Side-chain edits at an antibody interface with a phosphopantetheine-containing protein

The surface covered by the binder was a largely helical face of a phosphopantetheine-containing protein from Bacillota, where exposed hydrophobic side chains lay among polar residues and adjoining loops. The binder was an antibody Fv. All structures and effects described here were computed with a structure prediction model and may not reflect real binding.

Target sequence: MDSVKIIRNFINENLITFNEDAAFTDEDDIFKLGFVNSLFAMKLLTFIENEFNIKVENEEMELSNFNSVSNIVGFIDRKIKNN

Starting design: VH: EVQLVESGGGLVQPGGSLRLSCAASGFTYDLSITNWVRQAPGKGLEWVGEIFIFGPDDTTHYAESVKGRFTISRDDSKNSLYLQMNSLKTEDTAVYYCARTTIDYDDSTGQWYFIMPWGQGTTVTVSS VL: DIVMTQTPLSLSVTPGQPASISCKSSQSFDKSRASNYINWVLQKPGQSPQRLIYEVSKRDSGVPDRFSGSGSGTDFTLKISRVEAEDVGVYYCMQELINPTFGQGTKLEIK

In silico complex, binder last:
């Protein structure tokens, strides 16, 4: 039940903002906000696969699954329950 | 094993156009970032642009020096990326590389890791 | 654009001696937020570039442990503890935070 905290922390460690107090909600699209770069998507995918022991399939690779804390956690929860 | 091969270089007059290809072995609709990087004769490396691919989605970004003249596109049926270069200038003369950031699996550790293969380069000469 | 400035631009080293290359960015890279996007790239004579170091200090696969990277903020360093003949080439620092940029390059030669 700490998935939300784990994902928030991971995003905060990868923010590309310079010396600003960046703030985002769990519903904010972090790519559209410009808070993370393209490389972050790759880091996120490998992180969630290793951290939660799940496999993201090619058919599931849509940015809408991974563009906010809520969407990422929702994806993780669906993968764990359907395993 | 991912390998990258650039092609399409050649001699072209100023104002002309040329299309470079970056073909990958084993490339699919995976997650990747491909950068075009160029090197003028006797000079250092210069970033040209990128295409970020996330399944069916892609976004592109370009260096200011080529914005509006160069376009990166994908052809999924050929597992290839293209750099369309229009309105070429003599200062675009360079060897053009594609370099791709992607992930690979390490059987010995059971973990994914990042790799960044570079192609061999293709030469573009823009002169009268 | 984030400008990356390397010093020195040329370096002659006796085999077995250490070498150090400095890279300074025009924007501060707070280690807790942005330092993960600093890389070092080597181009050996007649070859394509290859990445040596990513995320400031992580060696790519197959890179000897005599290569090390460090730094934070605006200041980053690549060190070679004992230079070997195979290390000749041009070394570039680069940032890939926003619209990647390279330093000017440092040519390493054997004395």
């Amino acid at each position: 039940m700490d998935s939300v905290k784990i994902i928030r922390n991971f995003i905060n460690e990868n923010l590309i903002t310079f010396n600003e107090d960046a703030a985002f909600t769990d519903e904010d699209d972090i790519f559209k906000l410009g808070f993370v770069n393209s490389l972050f998507a790759m880091k996120l995918l490998t992180f969630i696969e290793n951290e939660f022991n799940i496999k993201v399939e090619n058919e599931e690779m849509e940015l809408s699954n991974f563009n906010s804390v809520s969407n990422i956690v929702g994806f993780i929860d669906r993968k764990i329950k359907n395993n | 094993e991912v390998q990258l091969v650039e092609s399409g270089g050649g001699l072209v007059q100023p104002g002309g156009s040329l299309r470079l290809s970056c073909a990958a072995s084993g490339f699919t609709y995976d997650l990747s970032i491909t950068n075009w990087v160029r090197q003028a004769p006797g000079k250092g490396l210069e970033w040209v642009g990128e295409i970020f691919i996330f399944g069916p989605d892609d976004t592109t970004h370009y260096a200011e020096s080529v914005k509006g003249r160069f376009t990166i596109s994908r052809d999924d049926s050929k597992n290839s990326l293209y750099l369309q270069m229009n309105s070429l200038k003599t200062e675009d003369t360079a060897v053009y590389y594609c370099a791709r950031t992607t992930i690979d699996y390490d059987d010995s550790t059971g973990q994914w890791y990042f790799i960044m293969p570079w192609g061999q380069g293709t030469t573009v000469t823009v002169s009268s | 654009d984030i400008v990356m400035t390397q010093t020195p631009l040329s370096l002659s080293v006796t085999p077995g001696q250490p070498a150090s290359i400095s890279c300074k960015s025009s924007q501060s890279f707070d280690k807790s937020r942005a330092s993960n996007y600093i890389n070092w790239v080597l181009q050996k004579p007649g070859q394509s570039p290859q990445r040596l170091i990513y995320e400031v200090s992580k060696r790519d696969s197959g890179v000897p442990d005599r290569f090390s990277g460090s730094g934070s903020g605006t200041d980053f360093t690549l060190k070679i503890s004992r230079v070997e003949a195979e290390d000749v080439g041009v070394y570039y620092c680069m940032q890939e935070l926003i619209n990647p940029t390279f330093g000017q390059g440092t040519k390493l030669e054997i004395k």

Binder residues carry the prefix H: (heavy chain) or L: (light chain), target residues carry none, and numbering is sequential along each chain. Initially, the heavy chain covered the helical stretch from S38 to E49 and the patch from M61 to F66, while the light chain met L15, I16, F18, N37, L39 and K43. Each variant was made from, and compared with, the best design so far, termed the incumbent.

(1) The edit H:Y29R had a favorable predicted effect on binding. In CDR-H1, the tyrosine had only grazed N58 and M61, whereas arginine formed a salt bridge with E49 and a hydrogen bond to the V56 backbone. Its long, positively charged side chain probably suited this acidic spot, although H:W112 lost its own hydrogen bond to E49. This variant became the incumbent.

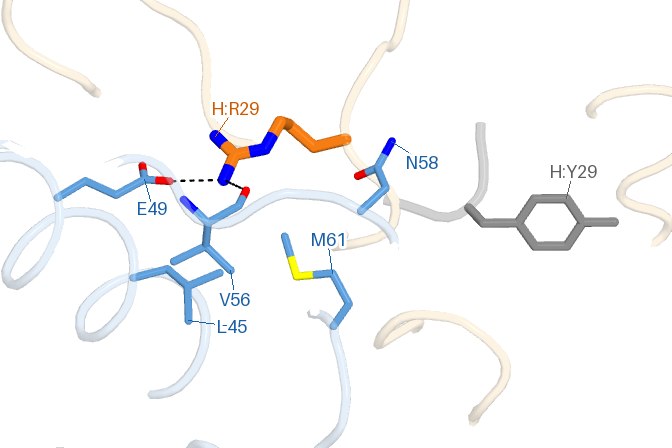
H:Y29R near target L45, E49, V56, N58 and M61, with the old binder laid onto the new pose (old side chain gray, new orange, target residues blue). In every panel, a dashed line is a polar contact in that particular model; the discussion ignores those that don't recur across predictions.

(2) When H:I103F/H:Q111R/L:K31P was introduced, predicted binding held steady. In CDR-H3, phenylalanine rested against M42 as isoleucine had, and arginine preserved the hydrogen bond to N50. Neither residue at L:31 in CDR-L1 engaged the target consistently. The new side chains largely repeated the old roles, and the incumbent was kept.

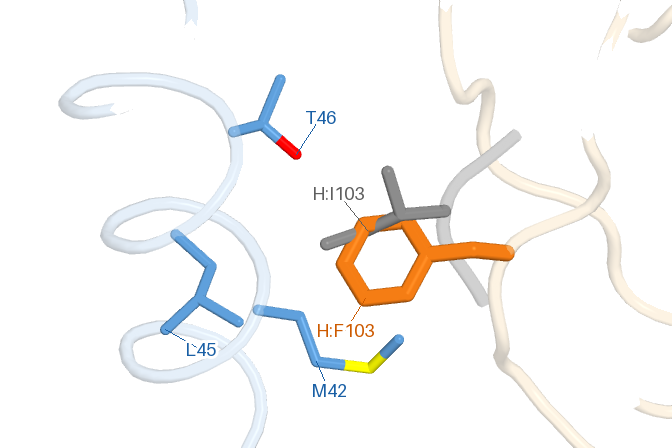
H:I103F beside target M42, L45 and T46.

(3) H:R29Y/H:F54I/L:N36L made modelled binding no different, and the incumbent stood. Tyrosine exchanged the bonds to E49 and V56 for packing against N58 and M61. In CDR-H2, isoleucine retained M61, E62 and L63 but lost A41, L45 and F66, while the CDR-L1 edit removed a backbone hydrogen bond to K43. The contacts did not readily explain why these losses were tolerated, though new CDR-H3 packing against L45 and T46 may have compensated.

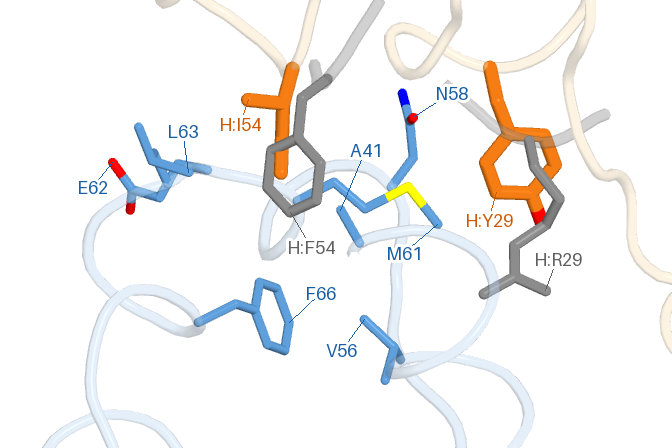
H:F54I and H:R29Y with target A41, V56, N58, M61, E62, L63 and F66.

(4) All told, the H:F54I/H:T102G/L:L97V variant was predicted to bind the target more strongly. H:I54 gave up A41 and L45 but lay against M61, E62, L63 and F66. Nearby, H:P56 now met E62, and H:D57 contacted L63 and hydrogen-bonded to its backbone, suggesting that a smaller side chain let CDR-H2 settle closer. H:G102 in CDR-H3 only skimmed M42, as threonine had, and L:V97 in CDR-L3 kept the contacts with I16, F18 and N37. No edit could be credited alone, and all three passed into the new incumbent.

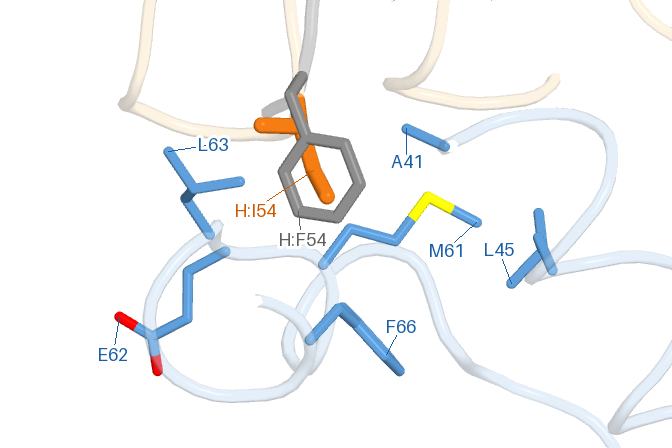
H:F54I among target A41, L45, M61, E62, L63 and F66.

(5) For H:W112L, the computed effect on binding was neutral. Leucine at this CDR-H3 position nestled against T46 and E49, which tryptophan had merely brushed, but H:R29 lost its hydrogen bond to V56. The changes were perhaps minor or offsetting, and the edit was not retained.

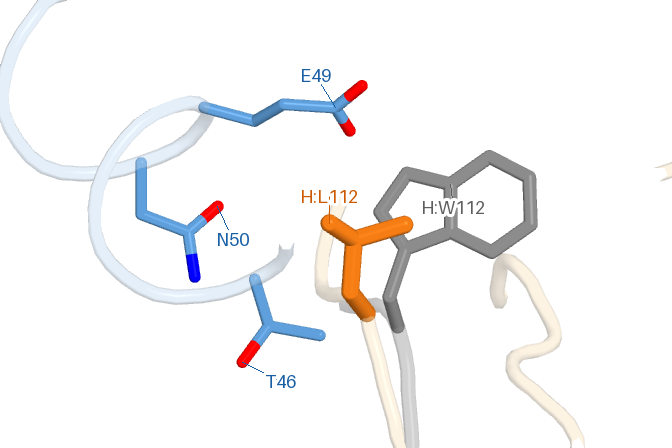
H:W112L beside target T46, E49 and N50.

(6) Introducing H:R29Y/L:A34L/L:N36L led to looser predicted binding. Tyrosine still reached M61 but made neither the E49 salt bridge nor the V56 hydrogen bond, and H:T28 and H:D30 lost their backbone hydrogen bonds to N58. In CDR-L1, L:L34 gained hydrophobic contact with I16 and F18, while L:L36 stayed marginal. That gain apparently could not repay the losses in CDR-H1, and the incumbent remained.

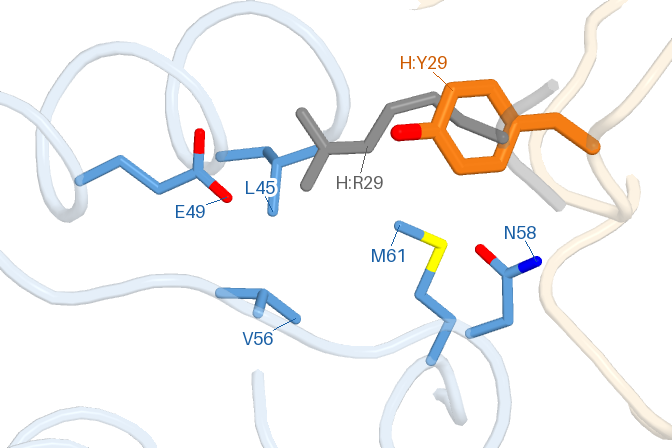
H:R29Y with target L45, E49, V56, N58 and M61.

(7) H:T101Y/H:W112L/L:V97L left expected binding about the same. Tyrosine in CDR-H3 added L39 to the existing M42 contact, H:L112 met T46 and E49, and L:L97 had the same partners as valine. Against this, the V56 hydrogen bond and some CDR-H2 packing with E62 and L63 disappeared. Contact seemed to have been redistributed rather than improved, and no edit was carried forward.

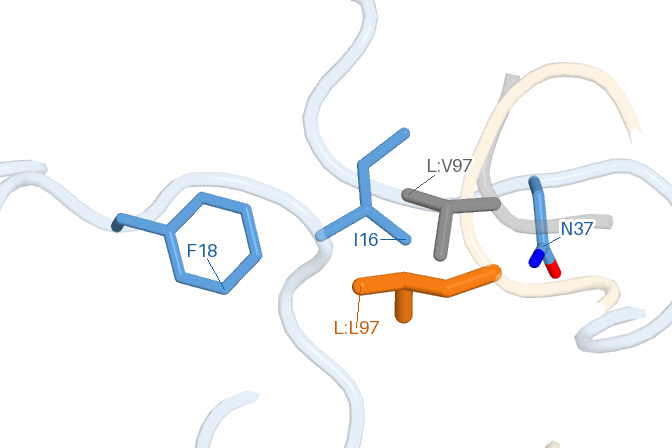
L:V97L beside target I16, F18 and N37.

(8) Overall, the H:R29Y variant was modelled as binding more weakly. Tyrosine found no lasting partner, so the interactions with E49, V56 and M61 were lost at this position, along with the neighbouring backbone hydrogen bonds to N58. This isolated edit suggested that arginine both paired with E49 and helped position CDR-H1, and that its removal could account for variant 6. The incumbent kept H:R29.

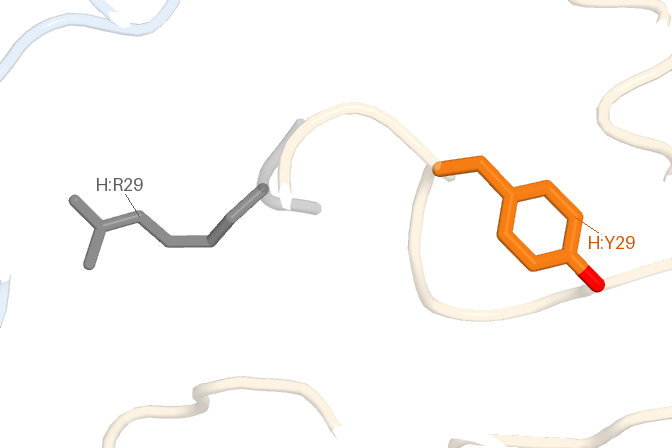
H:R29Y, with the old binder laid onto the new pose and no target residue near enough to be drawn.

(9) The combination H:W112L/L:N36L/L:V97L was neutral in its predicted effect and was not adopted. Closer contact of H:L112 with T46 and E49 again coincided with loss of the V56 hydrogen bond. L:L36 scarcely reached K43, and L:L97 still covered I16 and F18. Its hydrogen bond to N37 involved backbone, which may explain why it survived the exchange of side chains.

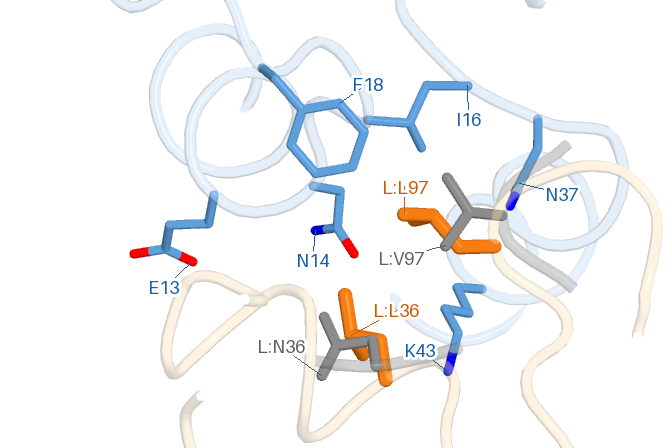
L:V97L and L:N36L with target E13, N14, I16, F18, N37 and K43.

(10) With H:E50H/H:I54Y/H:I103N in place, computed binding loosened. In CDR-H2, histidine lost the hydrogen bond that glutamate had made to S38, and tyrosine retained only L63 from the patch isoleucine had covered. H:P56 and H:D57 also lost their hold on E62 and L63. H:N103 replaced nonpolar contact with M42 and T46 by a hydrogen bond to T46. Any of these changes could have contributed, and the incumbent was kept.

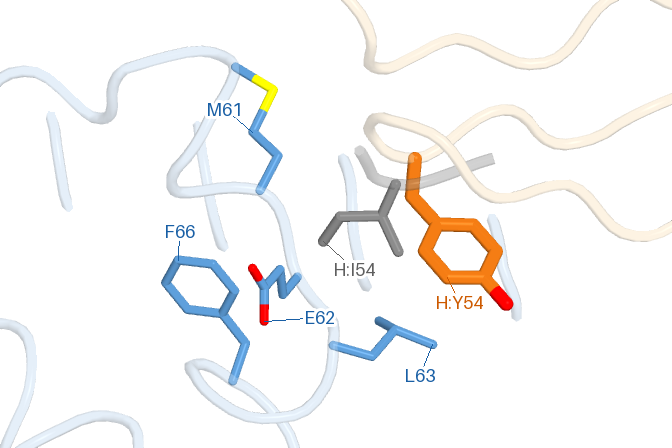
H:I54Y beside target M61, E62, L63 and F66.

(11) H:G102S made no appreciable difference to predicted binding. Serine, like glycine, lay at the limit of contact with M42, although neighbouring H:I103 parted from T46. The position appeared to contribute little directly, and glycine stayed.

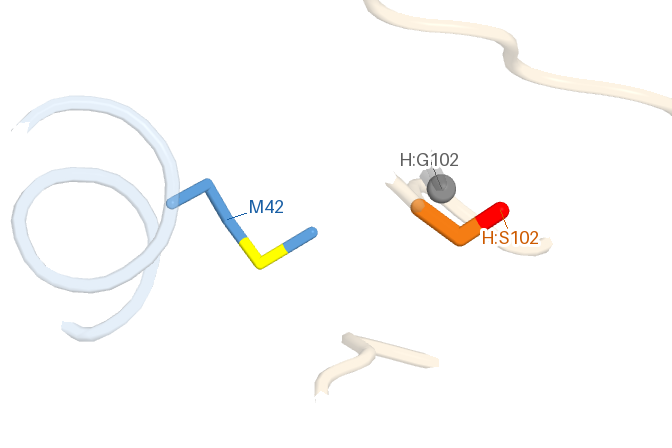
H:G102S near target M42.

(12) Taken together, the edits H:F52W/L:Q27W/L:S32K gave a variant expected to bind more weakly. Tryptophan in CDR-H2 added F31 and L63 to the contacts with S38 and A41. In CDR-L1, L:W27 leaned on F18 more fully than glutamine had, while L:F29 lost that contact, and L:K32 skirted N12 to L15, where serine had had no steady partner. These mostly added contacts did not explain the result, though the bulkier residues may have fitted less well. The incumbent stood.

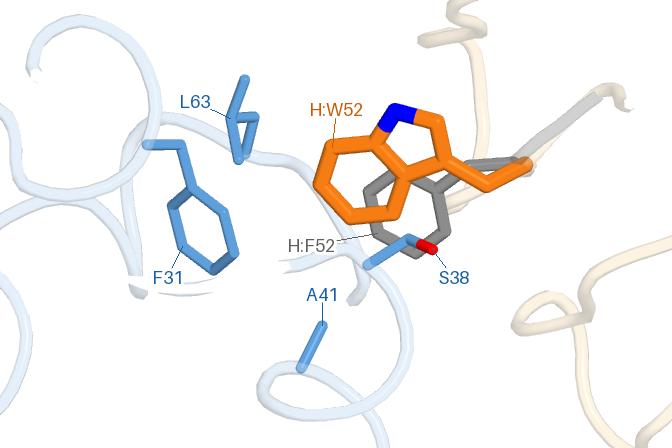
H:F52W among target F31, S38, A41 and L63.

(13) The modelled effect of H:R29V/H:D30V/H:T101R on binding was unfavorable. Short, uncharged H:V29 lost all of arginine's interactions, including the E49 salt bridge. H:V30 lay against N58 and M61, but the backbone hydrogen bonds to N58 were gone, and H:R101 hardly met M42, against which threonine had rested. The result was consistent with the importance of CDR-H1 without isolating it, and the variant was set aside.

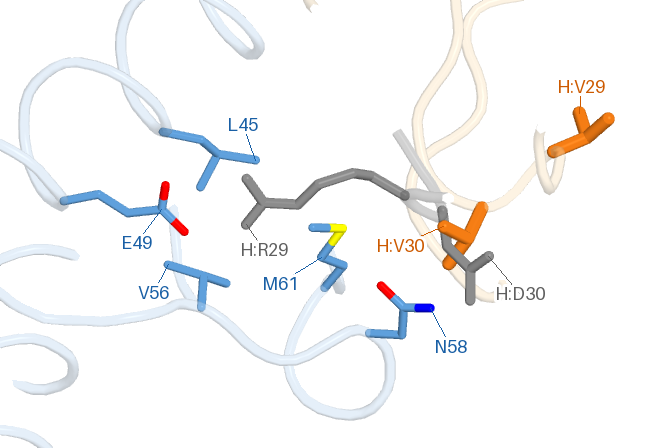
H:D30V and H:R29V with target L45, E49, V56, N58 and M61.

(14) On introduction of H:W112L/H:F114I/L:N36L, predicted binding remained steady. In CDR-H3, isoleucine covered M42 and K43 as phenylalanine had, suggesting that an aromatic ring was unnecessary there. H:L112 gained packing with T46 and E49 and a backbone hydrogen bond to N50, while L:L36 stayed peripheral. The V56 hydrogen bond and some CDR-H2 packing were lost, and the incumbent was unchanged.

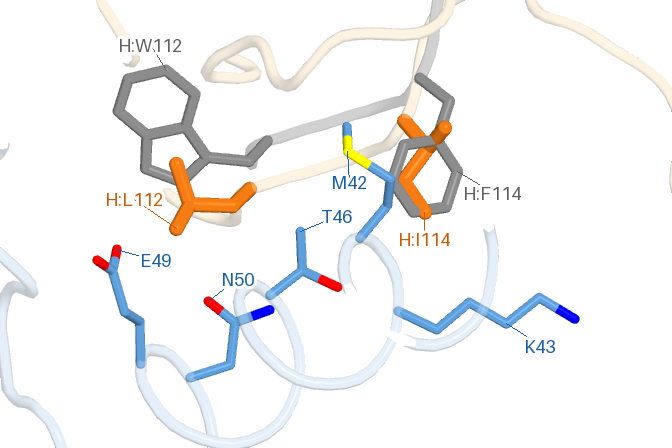
H:F114I and H:W112L with target M42, K43, T46, E49 and N50.

(15) H:S32M/H:D57L/L:N36K made computed binding neither stronger nor weaker. Methionine in CDR-H1 only grazed M42, as serine had. H:L57 gave up the hydrogen bond and most of the contact with L63, whereas L:K36 gained a backbone hydrogen bond to K43. Either these changes balanced or the L63 bond mattered little, and the edits were not kept.

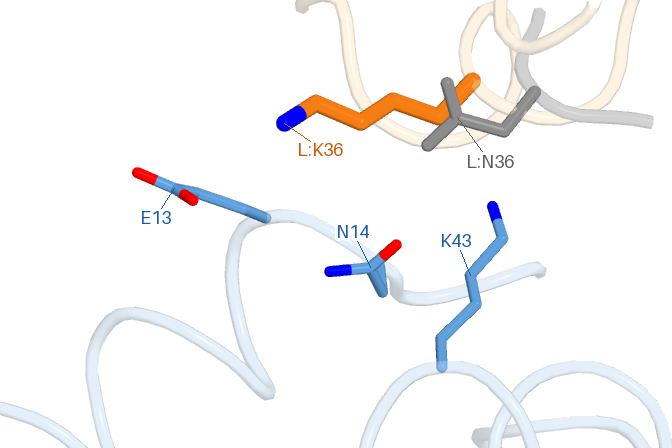
L:N36K near target E13, N14 and K43.

The best design overall was variant 4, carrying H:Y29R/H:F54I/H:T102G/L:L97V. It was predicted to bind far better than the starting design, and its interface was modelled with confidence.

Final design: VH: EVQLVESGGGLVQPGGSLRLSCAASGFTRDLSITNWVRQAPGKGLEWVGEIFIIGPDDTTHYAESVKGRFTISRDDSKNSLYLQMNSLKTEDTAVYYCARTGIDYDDSTGQWYFIMPWGQGTTVTVSS VL: DIVMTQTPLSLSVTPGQPASISCKSSQSFDKSRASNYINWVLQKPGQSPQRLIYEVSKRDSGVPDRFSGSGSGTDFTLKISRVEAEDVGVYYCMQEVINPTFGQGTKLEIK

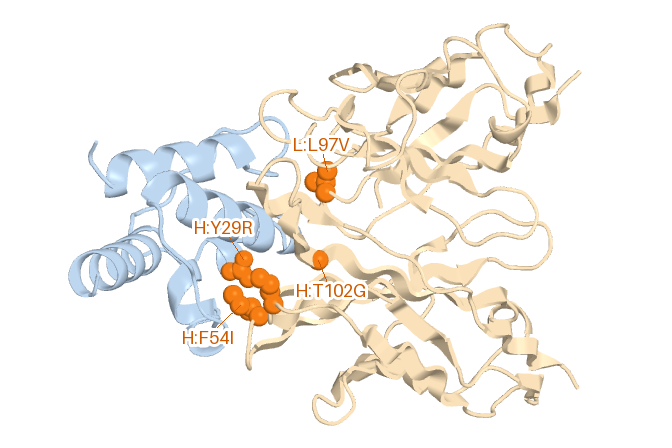
The whole final complex, with the target pale blue, the binder pale orange and the side chains that differ from the start as orange spheres.

The predictions most clearly favored arginine at H:29, paired with E49 and flanked by backbone hydrogen bonds from H:28 and H:30 to N58. The favored design covered the helix around M42 with H:L31, H:I33, H:F52, H:T101, H:I103 and a hydrophobic residue at H:114, and offered S38 a hydrogen-bond acceptor at H:50. On the evidence of combined edits, a compact hydrophobic side chain at H:54 suited the patch from M61 to F66, and either valine or leucine at L:97 suited I16 and F18. Edits at H:112 and L:36 brought no predicted gain. The predictions argued against replacing H:R29 with tyrosine and, less certainly because the edits came in groups, against valines at H:29 and H:30, histidine at H:50, bulkier aromatics at H:52 and H:54, and charged or more polar residues facing M42.